# A helical minibinder against the Actinomyces ribonuclease P protein

The target was the protein component of Actinomyces ribonuclease P: MLSAPHRMLRSEDFAAAVKGGVRSGNRALVVHLNADDDGDNSPALVGVVVPKKQVARATHRNRIKRRLRALLAARVDLLPAGSRLVVRGLAGADGASSQQLARQLDRALARVGVAVPQSVSGQLAPGGESV

The starting binder had 69 residues: RRRRRRYEYYYRLFFAYFNAFRRGGDAESYERDMRALARDFMRRARSREAEELAEIFLAIAEELIERRR

Computed backbone of the complex, before any changes:
Amino acid sequence: MLSAPHRMLRSEDFAAAVKGGVRSGNRALVVHLNADDDGDNSPALVGVVVPKKQVARATHRNRIKRRLRALLAARVDLLPAGSRLVVRGLAGADGASSQQLARQLDRALARVGVAVPQSVSGQLAPGGESV
Amino acid sequence: RRRRRRYEYYYRLFFAYFNAFRRGGDAESYERDMRALARDFMRRARSREAEELAEIFLAIAEELIERRR
């Protein structure tokens, strides 16, 4: 999953990803990226949430979060140092395969300025697992 | 750093409610109070940014409640 230095834990970091950041959304997810910390070389922070209003069943929310965290762990090195990324899973993510989520995530990342190369776009988990 | 003074009040309340829950507060009360706070924030701020922040904070609370179980 996401390594400890990249885990977003503090509510202020979640807020910082949204306030003043850039946003890209589709039916499966919304990406919030804030990369405006000039000179900050700390690890990028990544957070994932799936609102109960979007996906009512807890087992479904947990599956979506697990899949999104695995996809993001495979992509985290593409994020600018010092950046904060929050991904919100939506109703359209429920029932989607990891491959479908990967395509939607990569599209959203590209729109906020994080290009995902083809060598990475097939990775569904860290450590080289591919479809 | 990019904080606006008008959101700081709600940020402090979200944090205060989280700390009360962490100290052993009731999960049902925490969920109810967080939903009310999120609604109030969205109503008063009247922006897409506030709606999304409220949704994120509520989703974090929902996850914390589930993990305690």

The site centered on a nonpolar patch formed by target F14, A15, V18 and V49. Target S11 and E12 lay at one edge, and much of the remaining rim was basic, including K19, R23, K52, K65, R69 and R88. Binder helix 3 laid L53, I56 and I60 on the patch and met the rim with glutamates.

All structures and outcomes were computed rather than measured, so each binding effect is a prediction. Every step was compared with the parent sequence, the best design up to that point.

## Helix 1 and the edge of the patch

The first step, F15Q/F18A, improved predicted target engagement. Binder F15 had only grazed target S11, whereas Q15 rested against it and made hydrogen bonds to its side chain and backbone. Binder position 18 had no stable contact before or after. The amide was the likelier contributor, although this step did not separate the mutations. Both were carried forward.

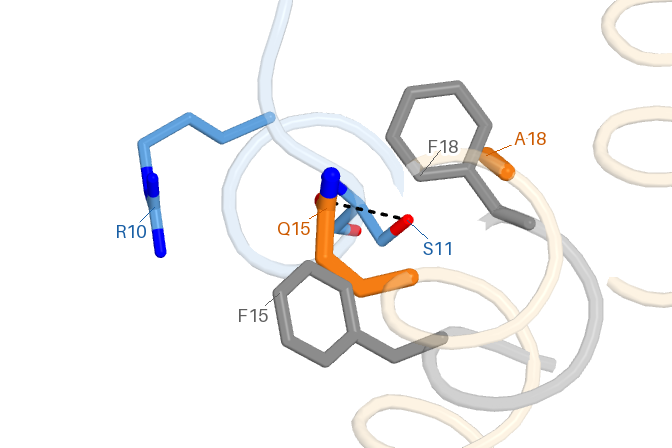
F15Q/F18A near target R10 and S11, with old side chains in gray, new ones in orange and target residues in blue. Only one of the repeated predictions is pictured each time, with dashes for its possible hydrogen bonds; a bond that most other predictions lack is treated as absent in the text.

Modeling suggested that with Y11I the binder gained affinity. The tyrosine had touched target A15 alone, while isoleucine reached S11 and E12 as well, and binder F57 gained contact with target F14. A compact, branched side chain apparently fitted this target helix more closely. Y11I joined the parent sequence.

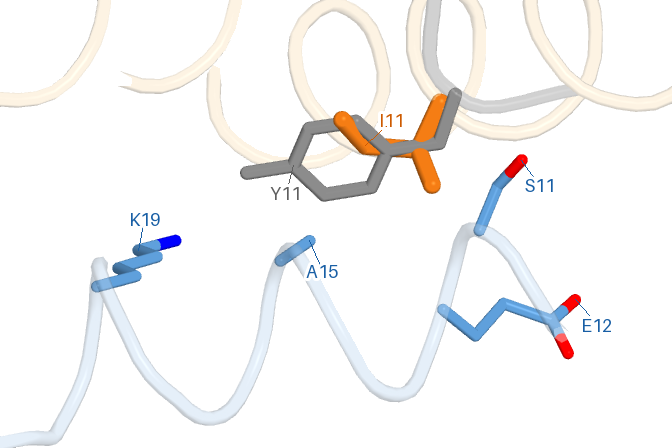
Y11I beside target S11, E12, A15 and K19.

The Q15F variant was predicted to bind far less tightly than the parent sequence. The restored ring lay against target S11 and E12 but could not replace the amide's hydrogen bonds. The binder shifted, and its I11 lost both of those residues. Because binder A18 remained, this reversal isolated the value of Q15, which was kept.

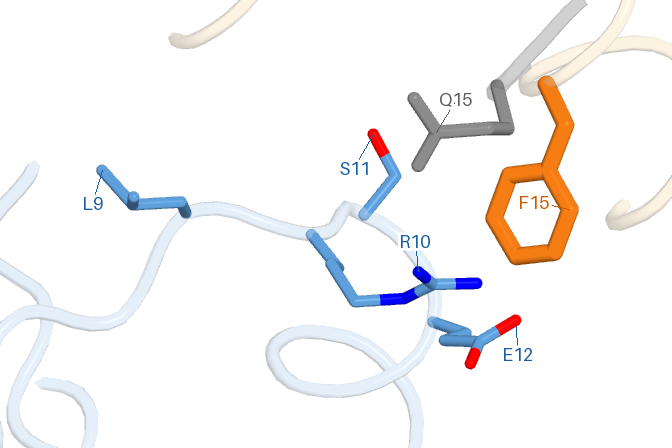
Q15F beside target L9, R10, S11 and E12.

Y7Q registered as a possible affinity loss in the model and was dropped. Binder Y7 had rested against target K19, which glutamine scarcely reached. Contacts from binder E49 to target V18 and binder F57 to target F14 also disappeared. The ring probably offered a broad surface for the lysine's hydrocarbon stem.

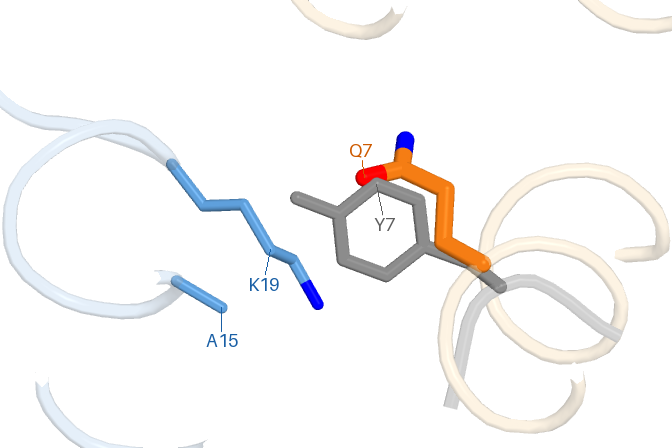
Y7Q beside target A15 and K19.

## The nonpolar center and its neighbors

Q15F/L53A was a large computed regression from the parent sequence. The hydrogen bonds to target S11 vanished again. Binder L53 had covered target F14, A15 and V18, while alanine only brushed V18. Losing that coverage may have hurt, but Q15F alone had already been very costly, leaving the share of L53A unknown. Neither was kept.

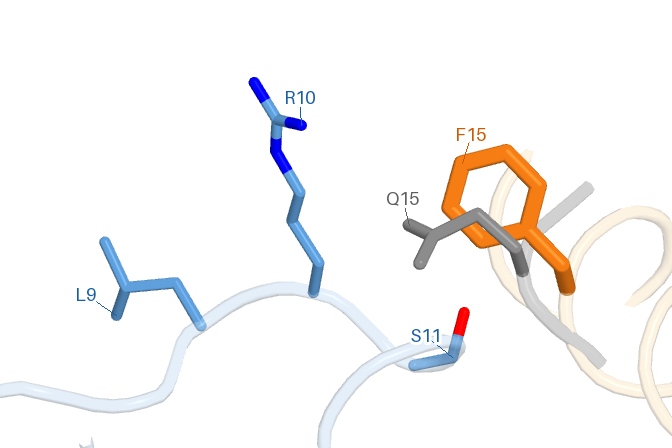
Q15F, from Q15F/L53A, beside target L9, R10 and S11.

R22E/I56L sharply reduced predicted engagement and was discarded. Binder I56 had sat against target F14, V49 and R88. In a shifted pose, leucine kept R88 but traded the other two for target V18 and H32. Binder E22 formed hydrogen bonds to target S11, where R22 had had no lasting partner, while binder Y7 and I11 lost contacts. The new bonds apparently could not offset the displaced packing.

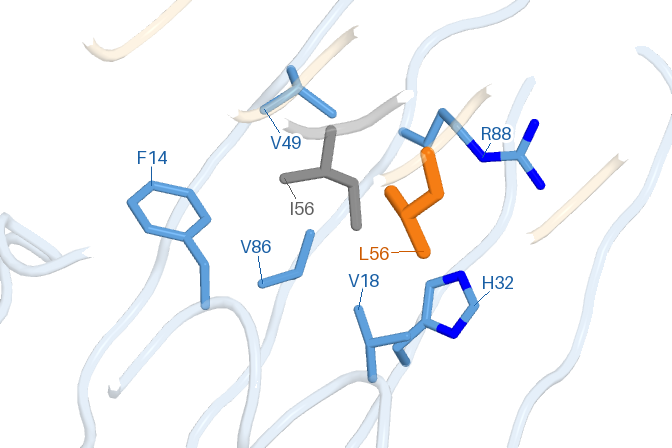
I56L, from R22E/I56L, among target F14, V18, H32, V49 and R88.

With E52R/L53I, modeling suggested a large loss of affinity. Binder E52 had formed salt bridges with target R23 and R88; arginine removed both and placed a positive charge beside R23. Binder I53 retained only target V18 of the leucine's partners. Repulsion and poorer packing were both plausible causes, and neither mutation was adopted.

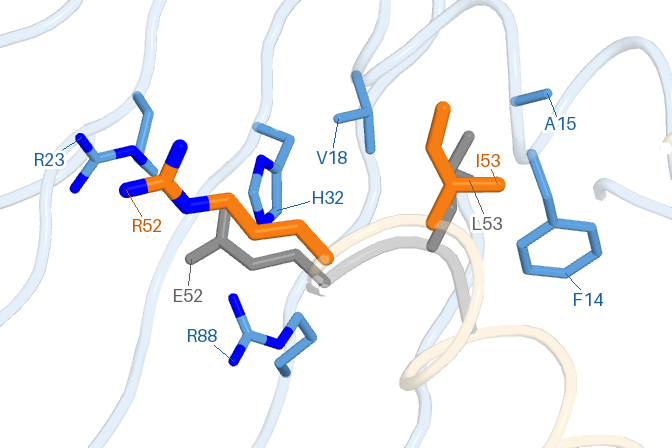
E52R/L53I among target F14, A15, V18, R23, H32 and R88.

The I56D/I65L variant was expected to bind much more weakly than the parent sequence. Binder D56 gained a salt bridge to target R88 and a hydrogen bond to target H32, but left target F14 and V49 as the binder moved. Binder position 65 made no persistent contact in either form. Polar pairing seemed a poor substitute for covering the nonpolar center, and the pair was set aside.

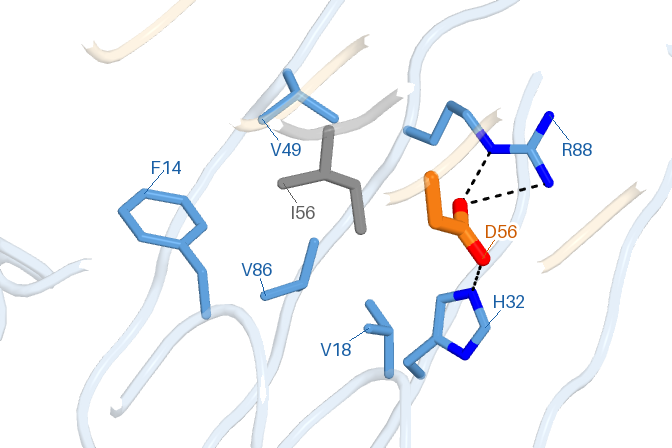
I56D among target F14, V18, H32, V49 and R88.

## The basic rim and positions off the interface

R12D/E62D emerged from the model as a possible affinity gain, and both mutations entered the parent sequence. Binder E62 had hydrogen-bonded to the backbone of target K52. The shorter aspartate stayed against that lysine and formed a salt bridge instead, although binder R35 now lay near the same positive charge. Binder position 12 had no stable contact, but replacing arginine with an acid could have suited a basic target at longer range. Either mutation might have been responsible.

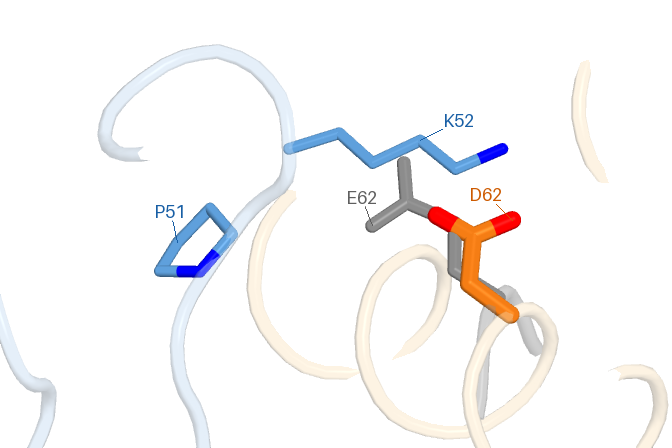
E62D beside target P51 and K52.

E8D/Y30F was a predicted regression and was not retained. Neither position held a steady partner on the target, before or after. Binder I60 lost contact with target V49, but the contacts offered no direct explanation.

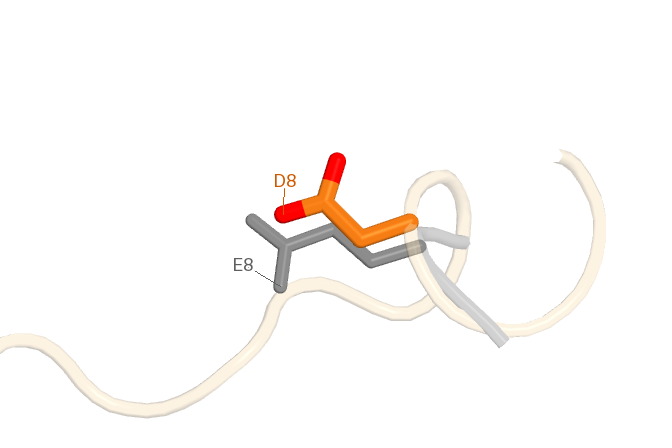
E8D, with no target residue near enough to draw.

## From the center to the binder's ends

I56L alone greatly reduced modeled engagement, so I56 stayed. Leucine again exchanged target F14 and V49 for V18 and H32. The binder moved, separating its Y7 from target K19 and its I11 from target S11 and A15. Since leucine and isoleucine are nonpolar isomers, shape appeared to matter here as well as hydrophobicity.

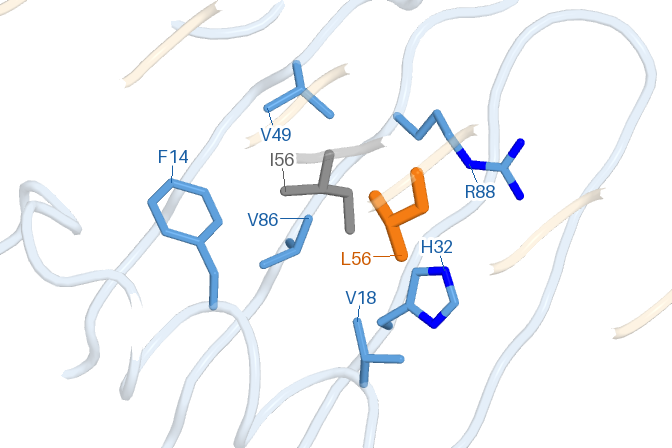
I56L among target F14, V18, H32, V49 and R88.

Modeling suggested that with R1Q the binder retained its affinity. Neither residue at this terminal position engaged the target consistently, and the parent sequence stood.

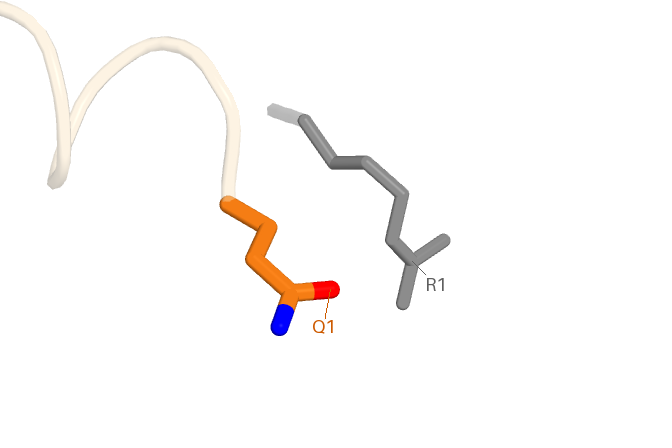
R1Q, with the old binder laid onto the new pose and no target residue close enough to draw.

The R3F variant was predicted to bind about as tightly as the parent sequence. Like the arginine, the ring found no lasting partner from this loop, and it was not kept.

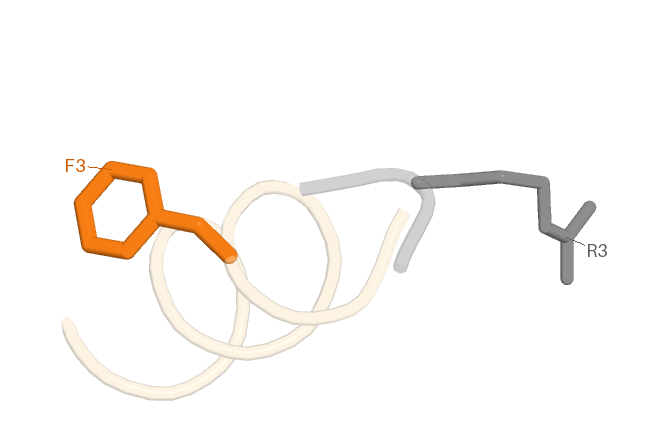
R3F, with the old binder overlaid on the new pose and no target residue within drawing range.

## Polar contacts around the patch

R3F/E63N registered as possibly neutral for computed affinity, leaving the parent sequence unchanged. Binder E63 had formed salt bridges with target K65 and R69, whereas asparagine offered a hydrogen bond to K65. The bridge from binder D62 to target K52 also lapsed. As R3F alone had made little difference, these rim salt bridges seemed dispensable, perhaps because water competes for exposed charges.

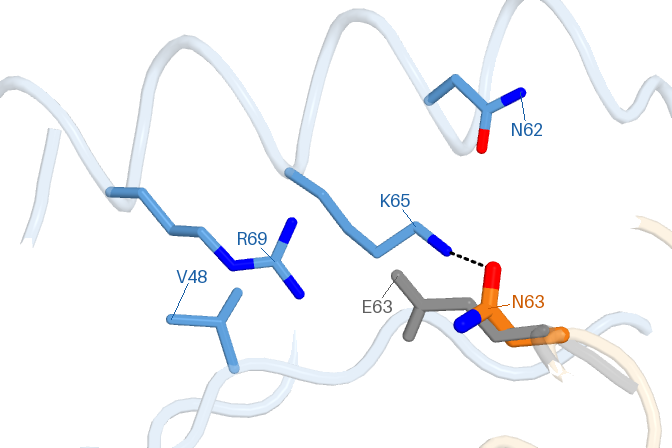
E63N beside target V48, N62, K65 and R69.

Q15F/I56L was a large predicted regression and was discarded. Binder F15 touched target S11, F14 and A15 without the glutamine's hydrogen bonds, and binder L56 again missed target F14 and V49. The displaced binder formed new salt bridges, from its D12 to target K19 and its R22 to target E12, but these evidently did not compensate for two individually costly mutations.

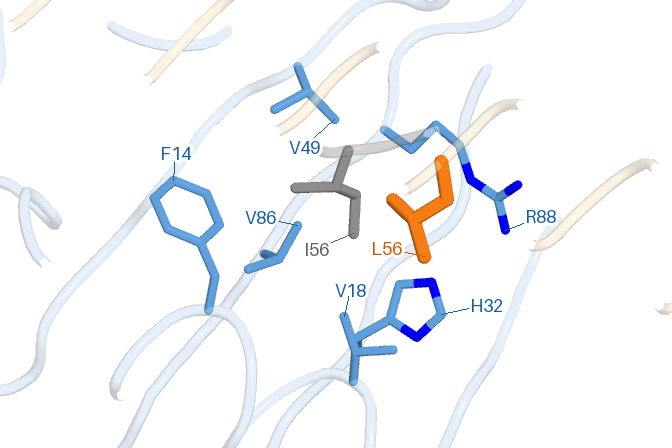
I56L, from Q15F/I56L, among target F14, V18, V49 and R88.

R1Q/Q15F strongly reduced predicted engagement and was also dropped. Binder position 1 still lacked a stable contact. Binder F15 touched target S11 without hydrogen bonding, and binder I11 lost that serine. With R1Q roughly neutral alone, the result pointed again to the missing amide at position 15.

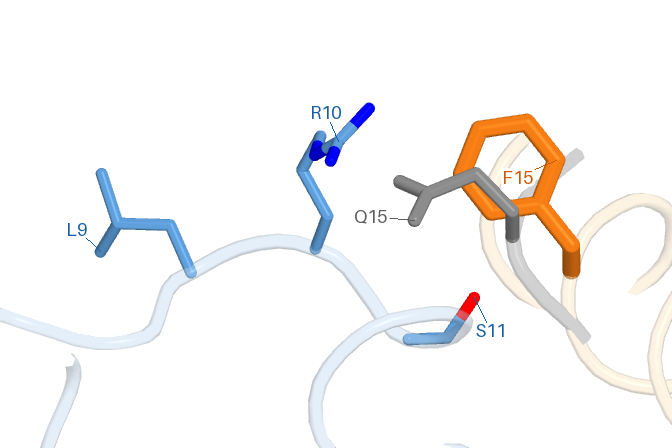
Q15F, from R1Q/Q15F, beside target L9, R10 and S11.

## The interface as a whole

The best design carried Y11I/R12D/F15Q/F18A/E62D. It was predicted to bind far better than the starting binder, through a confidently modeled interface.

Its sequence was: RRRRRRYEYYIDLFQAYANAFRRGGDAESYERDMRALARDFMRRARSREAEELAEIFLAIADELIERRR

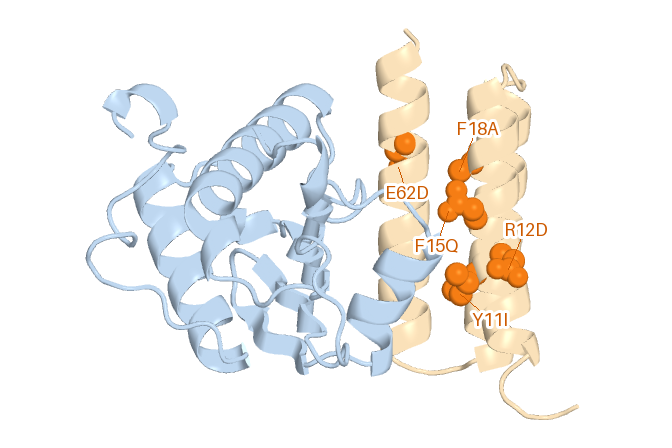
The final complex, with the target in pale blue, the binder in pale orange and side chains that differ from the start as orange spheres.

The predictions favored a closely fitted nonpolar center, with binder I56 against target F14 and V49. Binder L53, F57 and I60 surrounded it, though their individual contributions were not isolated. On binder helix 1, they favored tyrosine at 7 against target K19, compact isoleucine at 11 against target S11, E12 and A15, and a glutamine amide at 15 bonded to target S11.

Acids suited the basic rim, notably binder E52 facing target R23 and R88 and binder D62 facing target K52, although the evidence for both came from paired mutations. Binder position 63 tolerated a neutral amide, and positions 1 and 3 were indifferent to the changes tried. The predictions argued most clearly against phenylalanine at binder position 15 and leucine at 56, and less strongly against glutamine at 7. Paired mutations also cast doubt on aspartate at 56 and arginine at 52.